Fitting a nanobody to a DUF1840 protein

A lone tryptophan sits on a strand of our target, a DUF1840 domain-containing protein from Pseudomonadota, at a site where strands, helices and loops meet. All structures and binding effects here are computed rather than measured, so they may be mistaken.

Target sequence: MLVKFDSHVGSFSMFGETAETLLHMMGHSGTIPSAILAEDIPAALARLEQAVAVAPDPPEADDDDEDPEKKSPVSLRQRAFPLIELLRRAAEGGHSVTWSKA

Starting nanobody: EVQLVESGGGLVQAGGSLGLSCSASGLIVKHNIMGWYRQAPGKQREFVARIISEDFPPYADTVKGRFTISRDNAKNTVYLQMNSLKPEDTAVYYCSSDRFFDSQYWGQGTLVTVSS

Modelled complex:
């Protein structure tokens, strides 16, 4: 499942399981579709930044783990980057962000 | 205590118009995502309209061009203007509120009946 994030300042999609993880880290209930008002974004980003700072890095891909999507390890912060950037731009411009199943 | 109270429902003939109101207490409409949903007998509750910002009031495809959501922040009230009503619009209409960190709230509903 893909989740699409939309704002006046841009849009992008990500895998639904990653999106749900990040939304929960920001303090959201997980309801889809939903939205965040610009005024709530700074608090949500602070929670996300705190959560990703303590998240373990993925293990090195030198084991017999043969997931084709994981040729090299990608941290949760790296996977979160497009969402973090969209939220920052939306907050700076005073715009909301919405998301729905793509 | 949050309360959402819908009003304005009633019986109207097809092609007619009806305006719904949702008065909020215990929350500030300006600081919440407000919306309208509806439930016809034997169906699941479905999305009608949401007001997030003045620029992006999304609507269900079935009501686009006929329904308009608006709000009056001074009166702490949300409105749904329904024009060109069809029998298929017959339902109980619910006001809703949502905020990123809070639970979603619902009103008691107001019945709209559209006769042919």

Numbering is sequential along each chain, with no antibody scheme. Target residues are always identified as such, and all others belong to the binder. Each mutant is compared with its parent, the best design so far.

At the start, F100 in CDR3 lies against that tryptophan, target W99, and F101 rests on a neighbouring helix. R99 forms salt bridges with target E39 and D40, while I33 in CDR1 covers target A35 and L37.

Problem. What happens when CDR2 takes R50L, I52T and S53N together?

Solution. Predicted binding is stronger, and this mutant becomes the parent. R50 only grazed target P33, whereas leucine rests against target S34. The glancing contacts of I52 give way to a threonine that meets target L37 and hydrogen-bonds to target S96. N53 brushes target L37, where serine had no lasting partner. Nearby, E54 engages target H95 and S96, although R99 loses its bridge to target E39. CDR2 seems to sit more snugly, but no single replacement can take the credit.

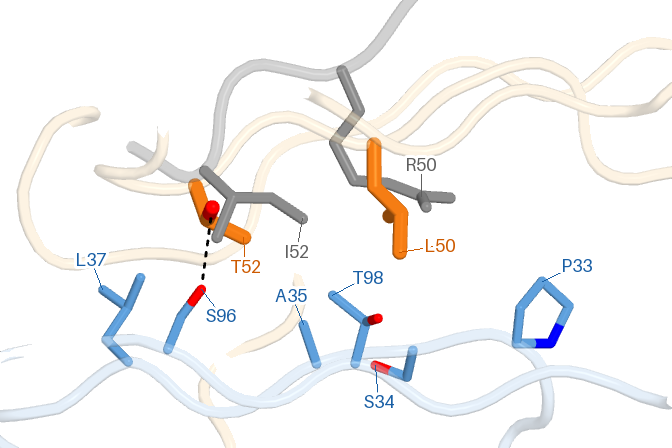
I52T and R50L, with old side chains in gray, new ones in orange, and target P33, S34, A35, L37, S96 and T98 in blue. Only one of the repeated predictions is pictured each time, with dashes for its possible hydrogen bonds; the description keeps to bonds found in a majority of the models.

Problem. How does P57T, further along CDR2, affect the complex?

Solution. Predicted affinity increases, and the replacement is kept. Neither proline nor threonine holds a contact with the target here, but the neighbours gain some: F56 reaches target T98, and P58 reaches target P33. Removing proline's backbone constraint may let the loop settle differently.

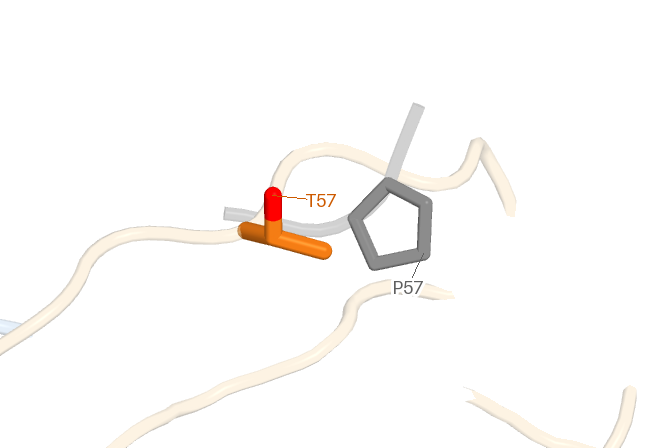
P57T, with no target residue near enough to draw.

Problem. What do you expect from E54T in CDR2 combined with R99M and F101E in CDR3?

Solution. This is a far poorer predicted binder, so the parent stays. In the parent, E54 hydrogen-bonds to target H95 and S96, R99 pairs with target E39 and D40, and F101 lies along the target helix. The mutant cannot be placed reliably, leaving its contacts unknown. Swapping a ring for a carboxylate near target D40 could be costly, though the other replacements may matter too.

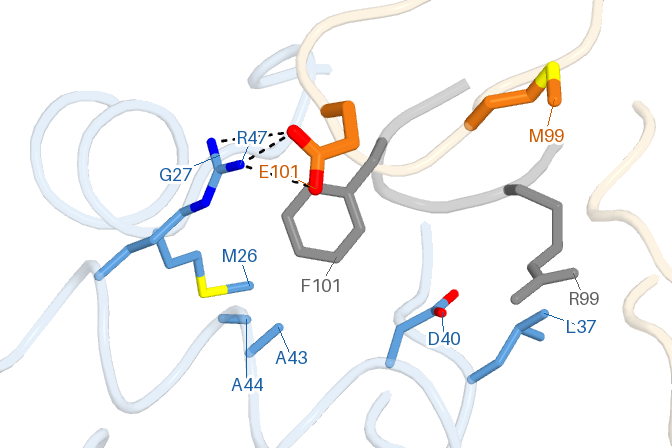
F101E and R99M, with target L37, D40, A43, A44 and R47 among the residues drawn.

Problem. F100Y adds a hydroxyl to a CDR3 ring. What follows?

Solution. Predicted binding is much weaker, and the mutant is set aside. Phenylalanine nestles among target M26, H28, I36, A44 and W99. Tyrosine leaves those partners for target D40 and A43. The likely reason is that this largely nonpolar pocket accommodates the extra polar group poorly.

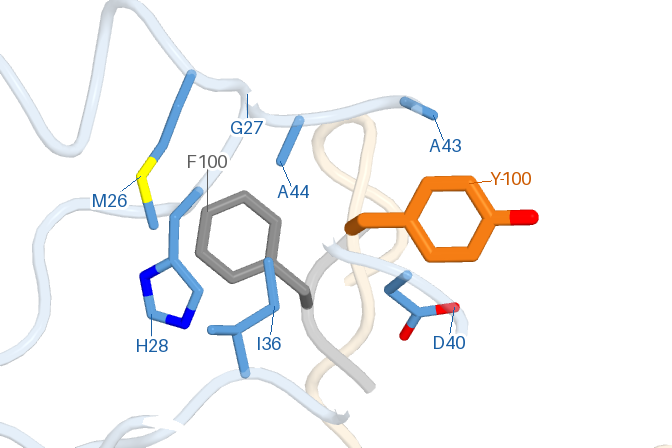
F100Y beside target M26, G27, H28, I36, D40, A43 and A44.

Problem. How does T52L, a larger and nonpolar side chain in CDR2, compare with the parent?

Solution. It is predicted to be harmful, and threonine remains. In this parent T52 lies against target T98, while leucine turns to target A35 and L37. N53 loses its hold on target L37, and E54 loses its contact with target H8 and its hydrogen bond to target H95. The added bulk may displace its neighbours.

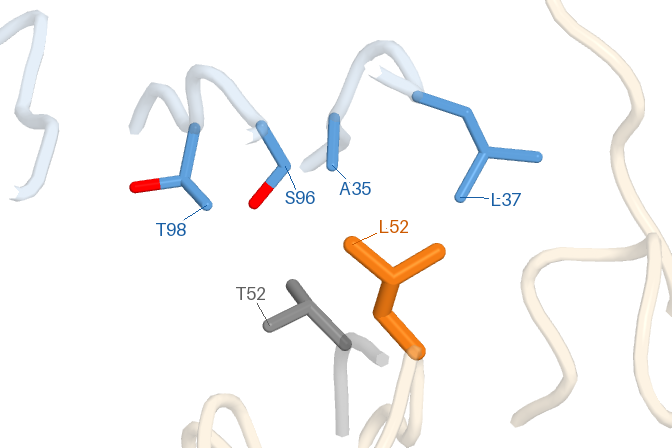
T52L with target A35, L37, S96 and T98.

Problem. What is the effect of F101I, which exchanges a CDR3 ring for a branched chain?

Solution. Predicted affinity decreases, so F101 stays. The ring spans target D40, A43, A44 and R47. Of these, isoleucine keeps only target R47, while adding a backbone hydrogen bond with target G27. That bond apparently cannot make up for leaving the helix face uncovered.

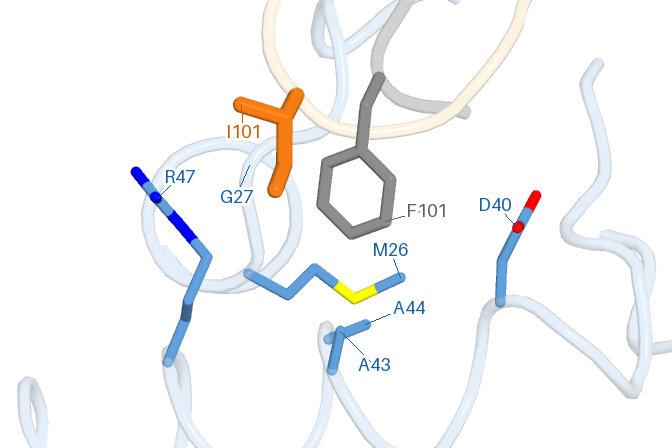
F101I with target M26, G27, D40, A43, A44 and R47.

Problem. Suppose F101I comes with T52G and P58W in CDR2. What then?

Solution. The combination is predicted to destabilize the complex greatly and is dropped. The parent has T52 against target T98, P58 against target P33 and F101 on the helix, but the mutant yields no trustworthy arrangement to compare. Since F101I alone costs less, the flexible glycine, the bulky tryptophan or both probably add to the loss.

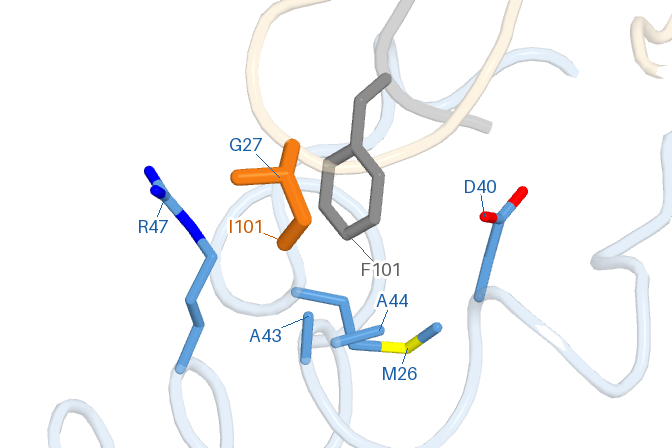
F101I from this combination, with target M26, G27, D40, A43, A44 and R47.

Problem. D98E lengthens an acidic CDR3 side chain by one carbon. How does it fare?

Solution. The mutant is a better predicted binder and becomes the parent. Aspartate only skims target S34, whereas glutamate hydrogen-bonds to it, plausibly thanks to its longer reach. R99 also settles against target E39, and F100 against target D40.

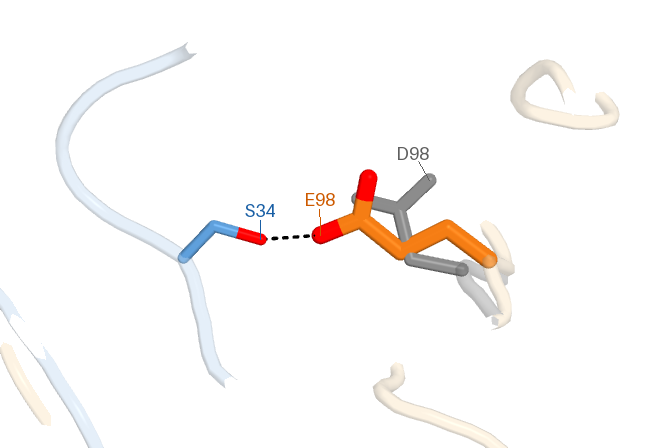
D98E beside target S34.

Problem. What comes of I33V, F56L and R99G, one replacement in each CDR?

Solution. Together they are predicted to be harmless but no help, and the parent is retained. Valine preserves isoleucine's contacts with target A35 and L37. F56 lay on target D6, S7 and H8, while leucine meets target H8, S96 and T98. Glycine gives up arginine's salt bridges to target E39 and D40. Those bridges may be worth little, or new contacts from T52 to target L37 and S96 may offset their loss.

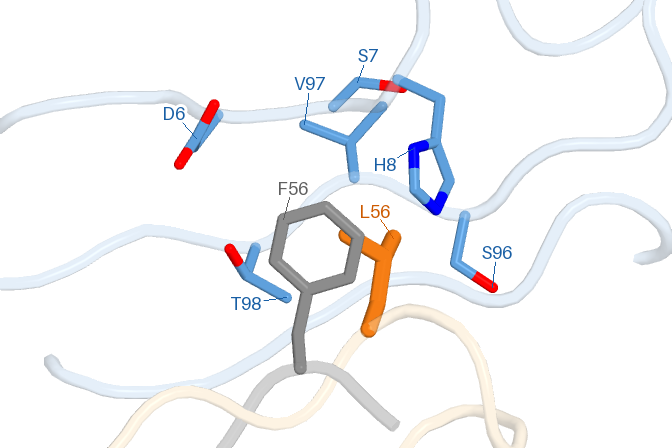
F56L with target D6, S7, H8, S96, V97 and T98.

Problem. And what of N32D, N53L and R99K, also spread across the CDRs?

Solution. Predicted binding is weaker, and none is carried forward. Position 32 loses its faint touch on target L37, which leucine at 53 contacts just as asparagine did. Lysine keeps the positive charge but none of arginine's contacts. Elsewhere, I33 parts from target L37, and E54 loses its hydrogen bond to target H95. We cannot tell which replacement is responsible.

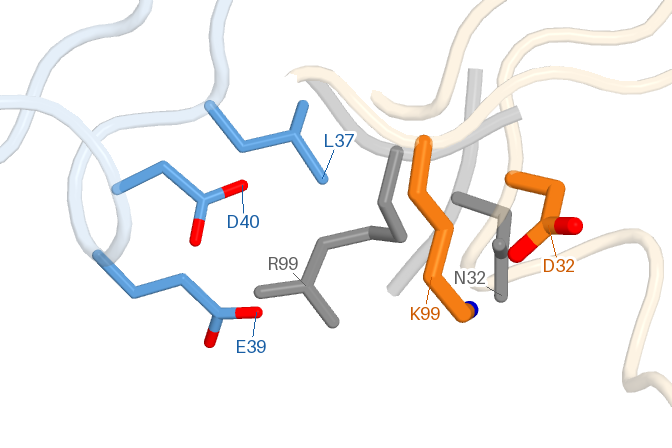
R99K and N32D with target L37, E39 and D40.

Problem. P58M puts a flexible side chain in place of a CDR2 proline. What is your guess?

Solution. Predicted affinity is about the same, so proline stays. Both residues lie against target P33 and T98. Other contacts shift, perhaps cancelling out: N53 gains a hydrogen bond to target E39, for example, while E54 loses one to target H95.

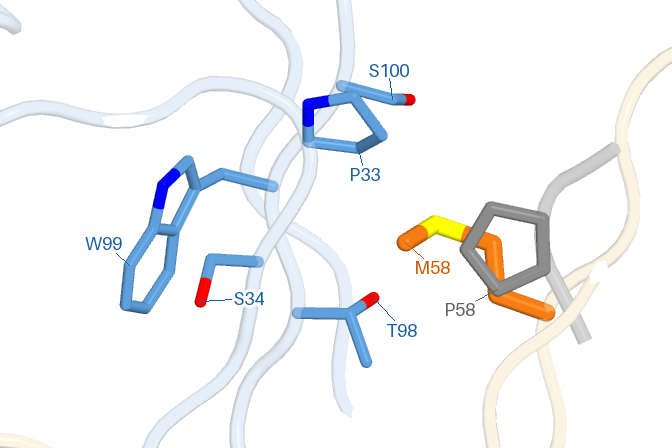
P58M with target P33, S34, T98, W99 and S100.

Problem. With E98 now in the parent, what does F100Y do?

Solution. It is predicted to be very harmful and is not kept. Tyrosine stays near the pocket and hydrogen-bonds to the backbone of target M26, but it lacks phenylalanine's contacts with target H28 and W99. Satisfying the hydroxyl seems to come at the expense of seating the ring.

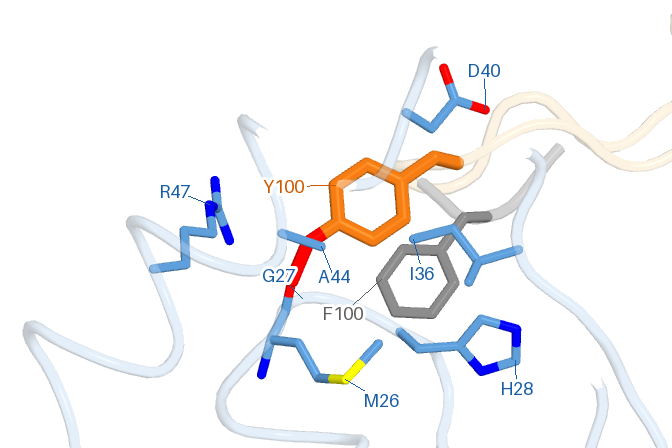
F100Y with target M26, G27, H28, I36, D40, A44 and R47.

Problem. How does the target helix receive F101L?

Solution. Predicted affinity decreases sharply, and the parent stands. Leucine retains target G27 and R47 but loses target D40, A43 and A44, and the adjacent F100 slips away from target W99. Taken with F101I, this suggests that hydrophobicity is not enough: the small alanines leave a surface that a broad, flat ring covers better.

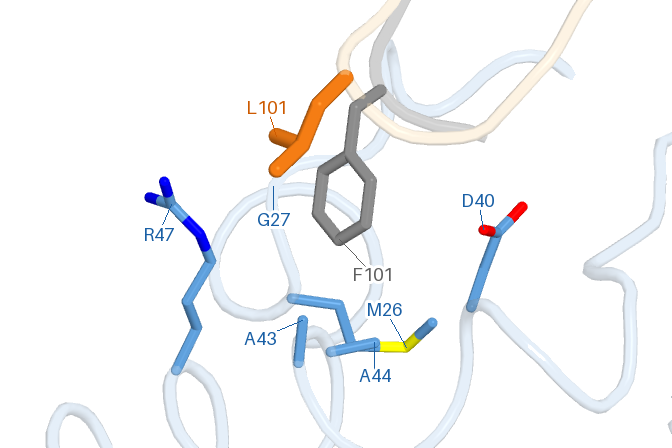
F101L with target M26, G27, D40, A43, A44 and R47.

Problem. R99Y trades a charged CDR3 side chain for an aromatic one. What results?

Solution. The replacement is predicted to stabilize the complex, giving a new parent. Arginine touched target L37 and bridged to target E39 and D40, while tyrosine has no persistent partner. I33 gains target I36, and F100 loses target D40. These contacts do not readily explain the gain, but they suggest that the salt bridges are dispensable.

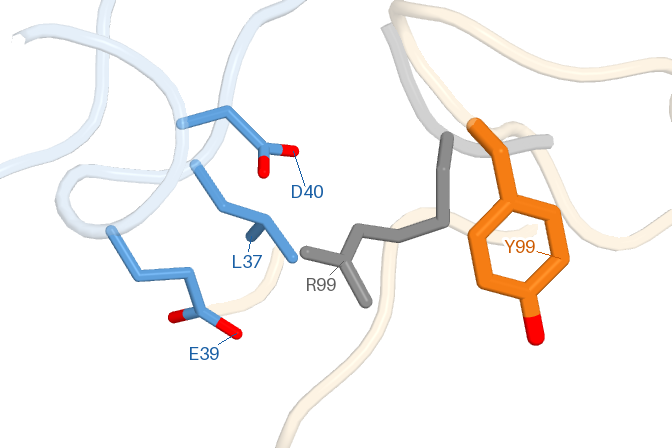
R99Y with target L37, E39 and D40.

Problem. What does F100Y do next to Y99?

Solution. Predicted binding is far weaker, so phenylalanine remains. Where F100 fills the pocket formed by target M26, H28, I36, A44 and W99, tyrosine merely grazes target D40. A large loss in three different parents points to the hydroxyl itself as the difficulty.

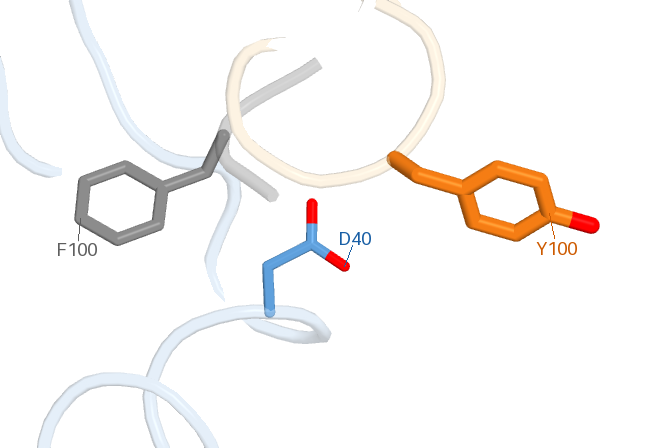
F100Y near target D40, with the old binder laid onto the new pose.

Problem. What happens when N32Y brings an aromatic ring into CDR1?

Solution. The mutant is a much poorer predicted binder and is discarded. Asparagine has no stable target contact in the parent, and tyrosine scarcely reaches target L37. Elsewhere, I33 loses target I36, E54 loses target H8 and F56 loses target D6. Direct contacts do not account for so large an effect, although the ring might disturb the shape of the loop.

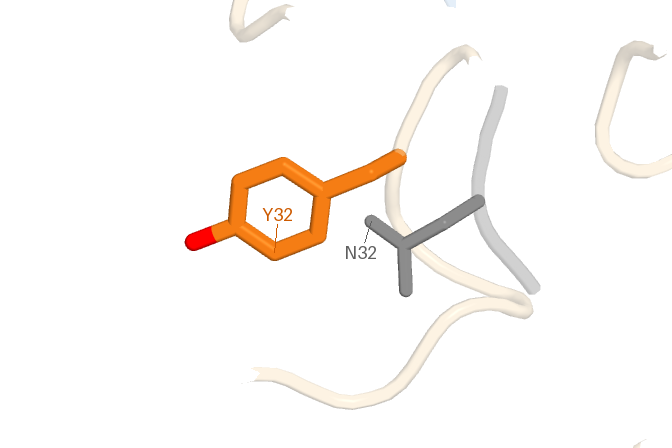
N32Y, with no target residue within drawing range.

The best design overall carries R50L, I52T, S53N, P57T, D98E and R99Y. Its predicted binding is far stronger than that of the starting nanobody, and its interface is modelled with confidence.

Final nanobody: EVQLVESGGGLVQAGGSLGLSCSASGLIVKHNIMGWYRQAPGKQREFVALITNEDFTPYADTVKGRFTISRDNAKNTVYLQMNSLKPEDTAVYYCSSEYFFDSQYWGQGTLVTVSS

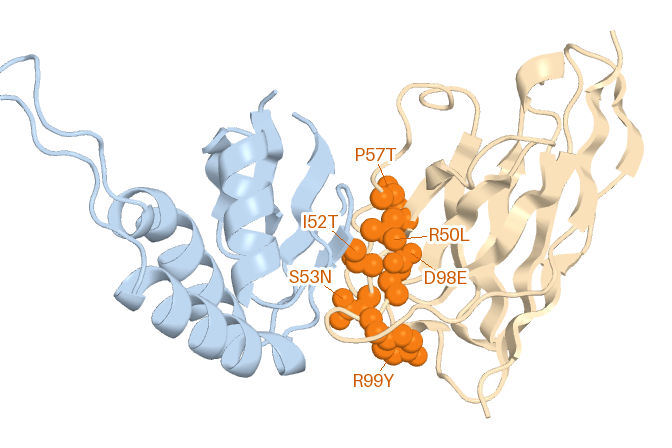
The whole final complex, with the target in pale blue, the binder in pale orange and the side chains that differ from the start as orange spheres.

So what does this target want? Above all, the predictions favor two phenylalanines in CDR3: F100 in the pocket beside target W99, and F101 across target G27, D40, A43, A44 and R47. Just before them, they prefer glutamate to aspartate at 98 and tyrosine to arginine at 99, although neither keeps a steady target contact in the final model.

The rest of the favored interface mixes nonpolar packing with hydrogen bonds. I33 covers target A35, I36 and L37, L50 meets target S34, and P58 and framework F47 rest on target P33. F56 lies over target D6, S7, H8 and T98. The polar N53 and E54 bond to target S96, with E54 also reaching target H95. Threonine is preferred to leucine at 52 and to proline at 57. Methionine is tolerated at 58, as are valine at 33 and leucine at 56 in the combination tried.

The predictions argue against tyrosine at 100, branched aliphatic chains at 101 and a bulky ring at 32, and they give no reason to keep a positive charge at 99 merely because target acids lie nearby.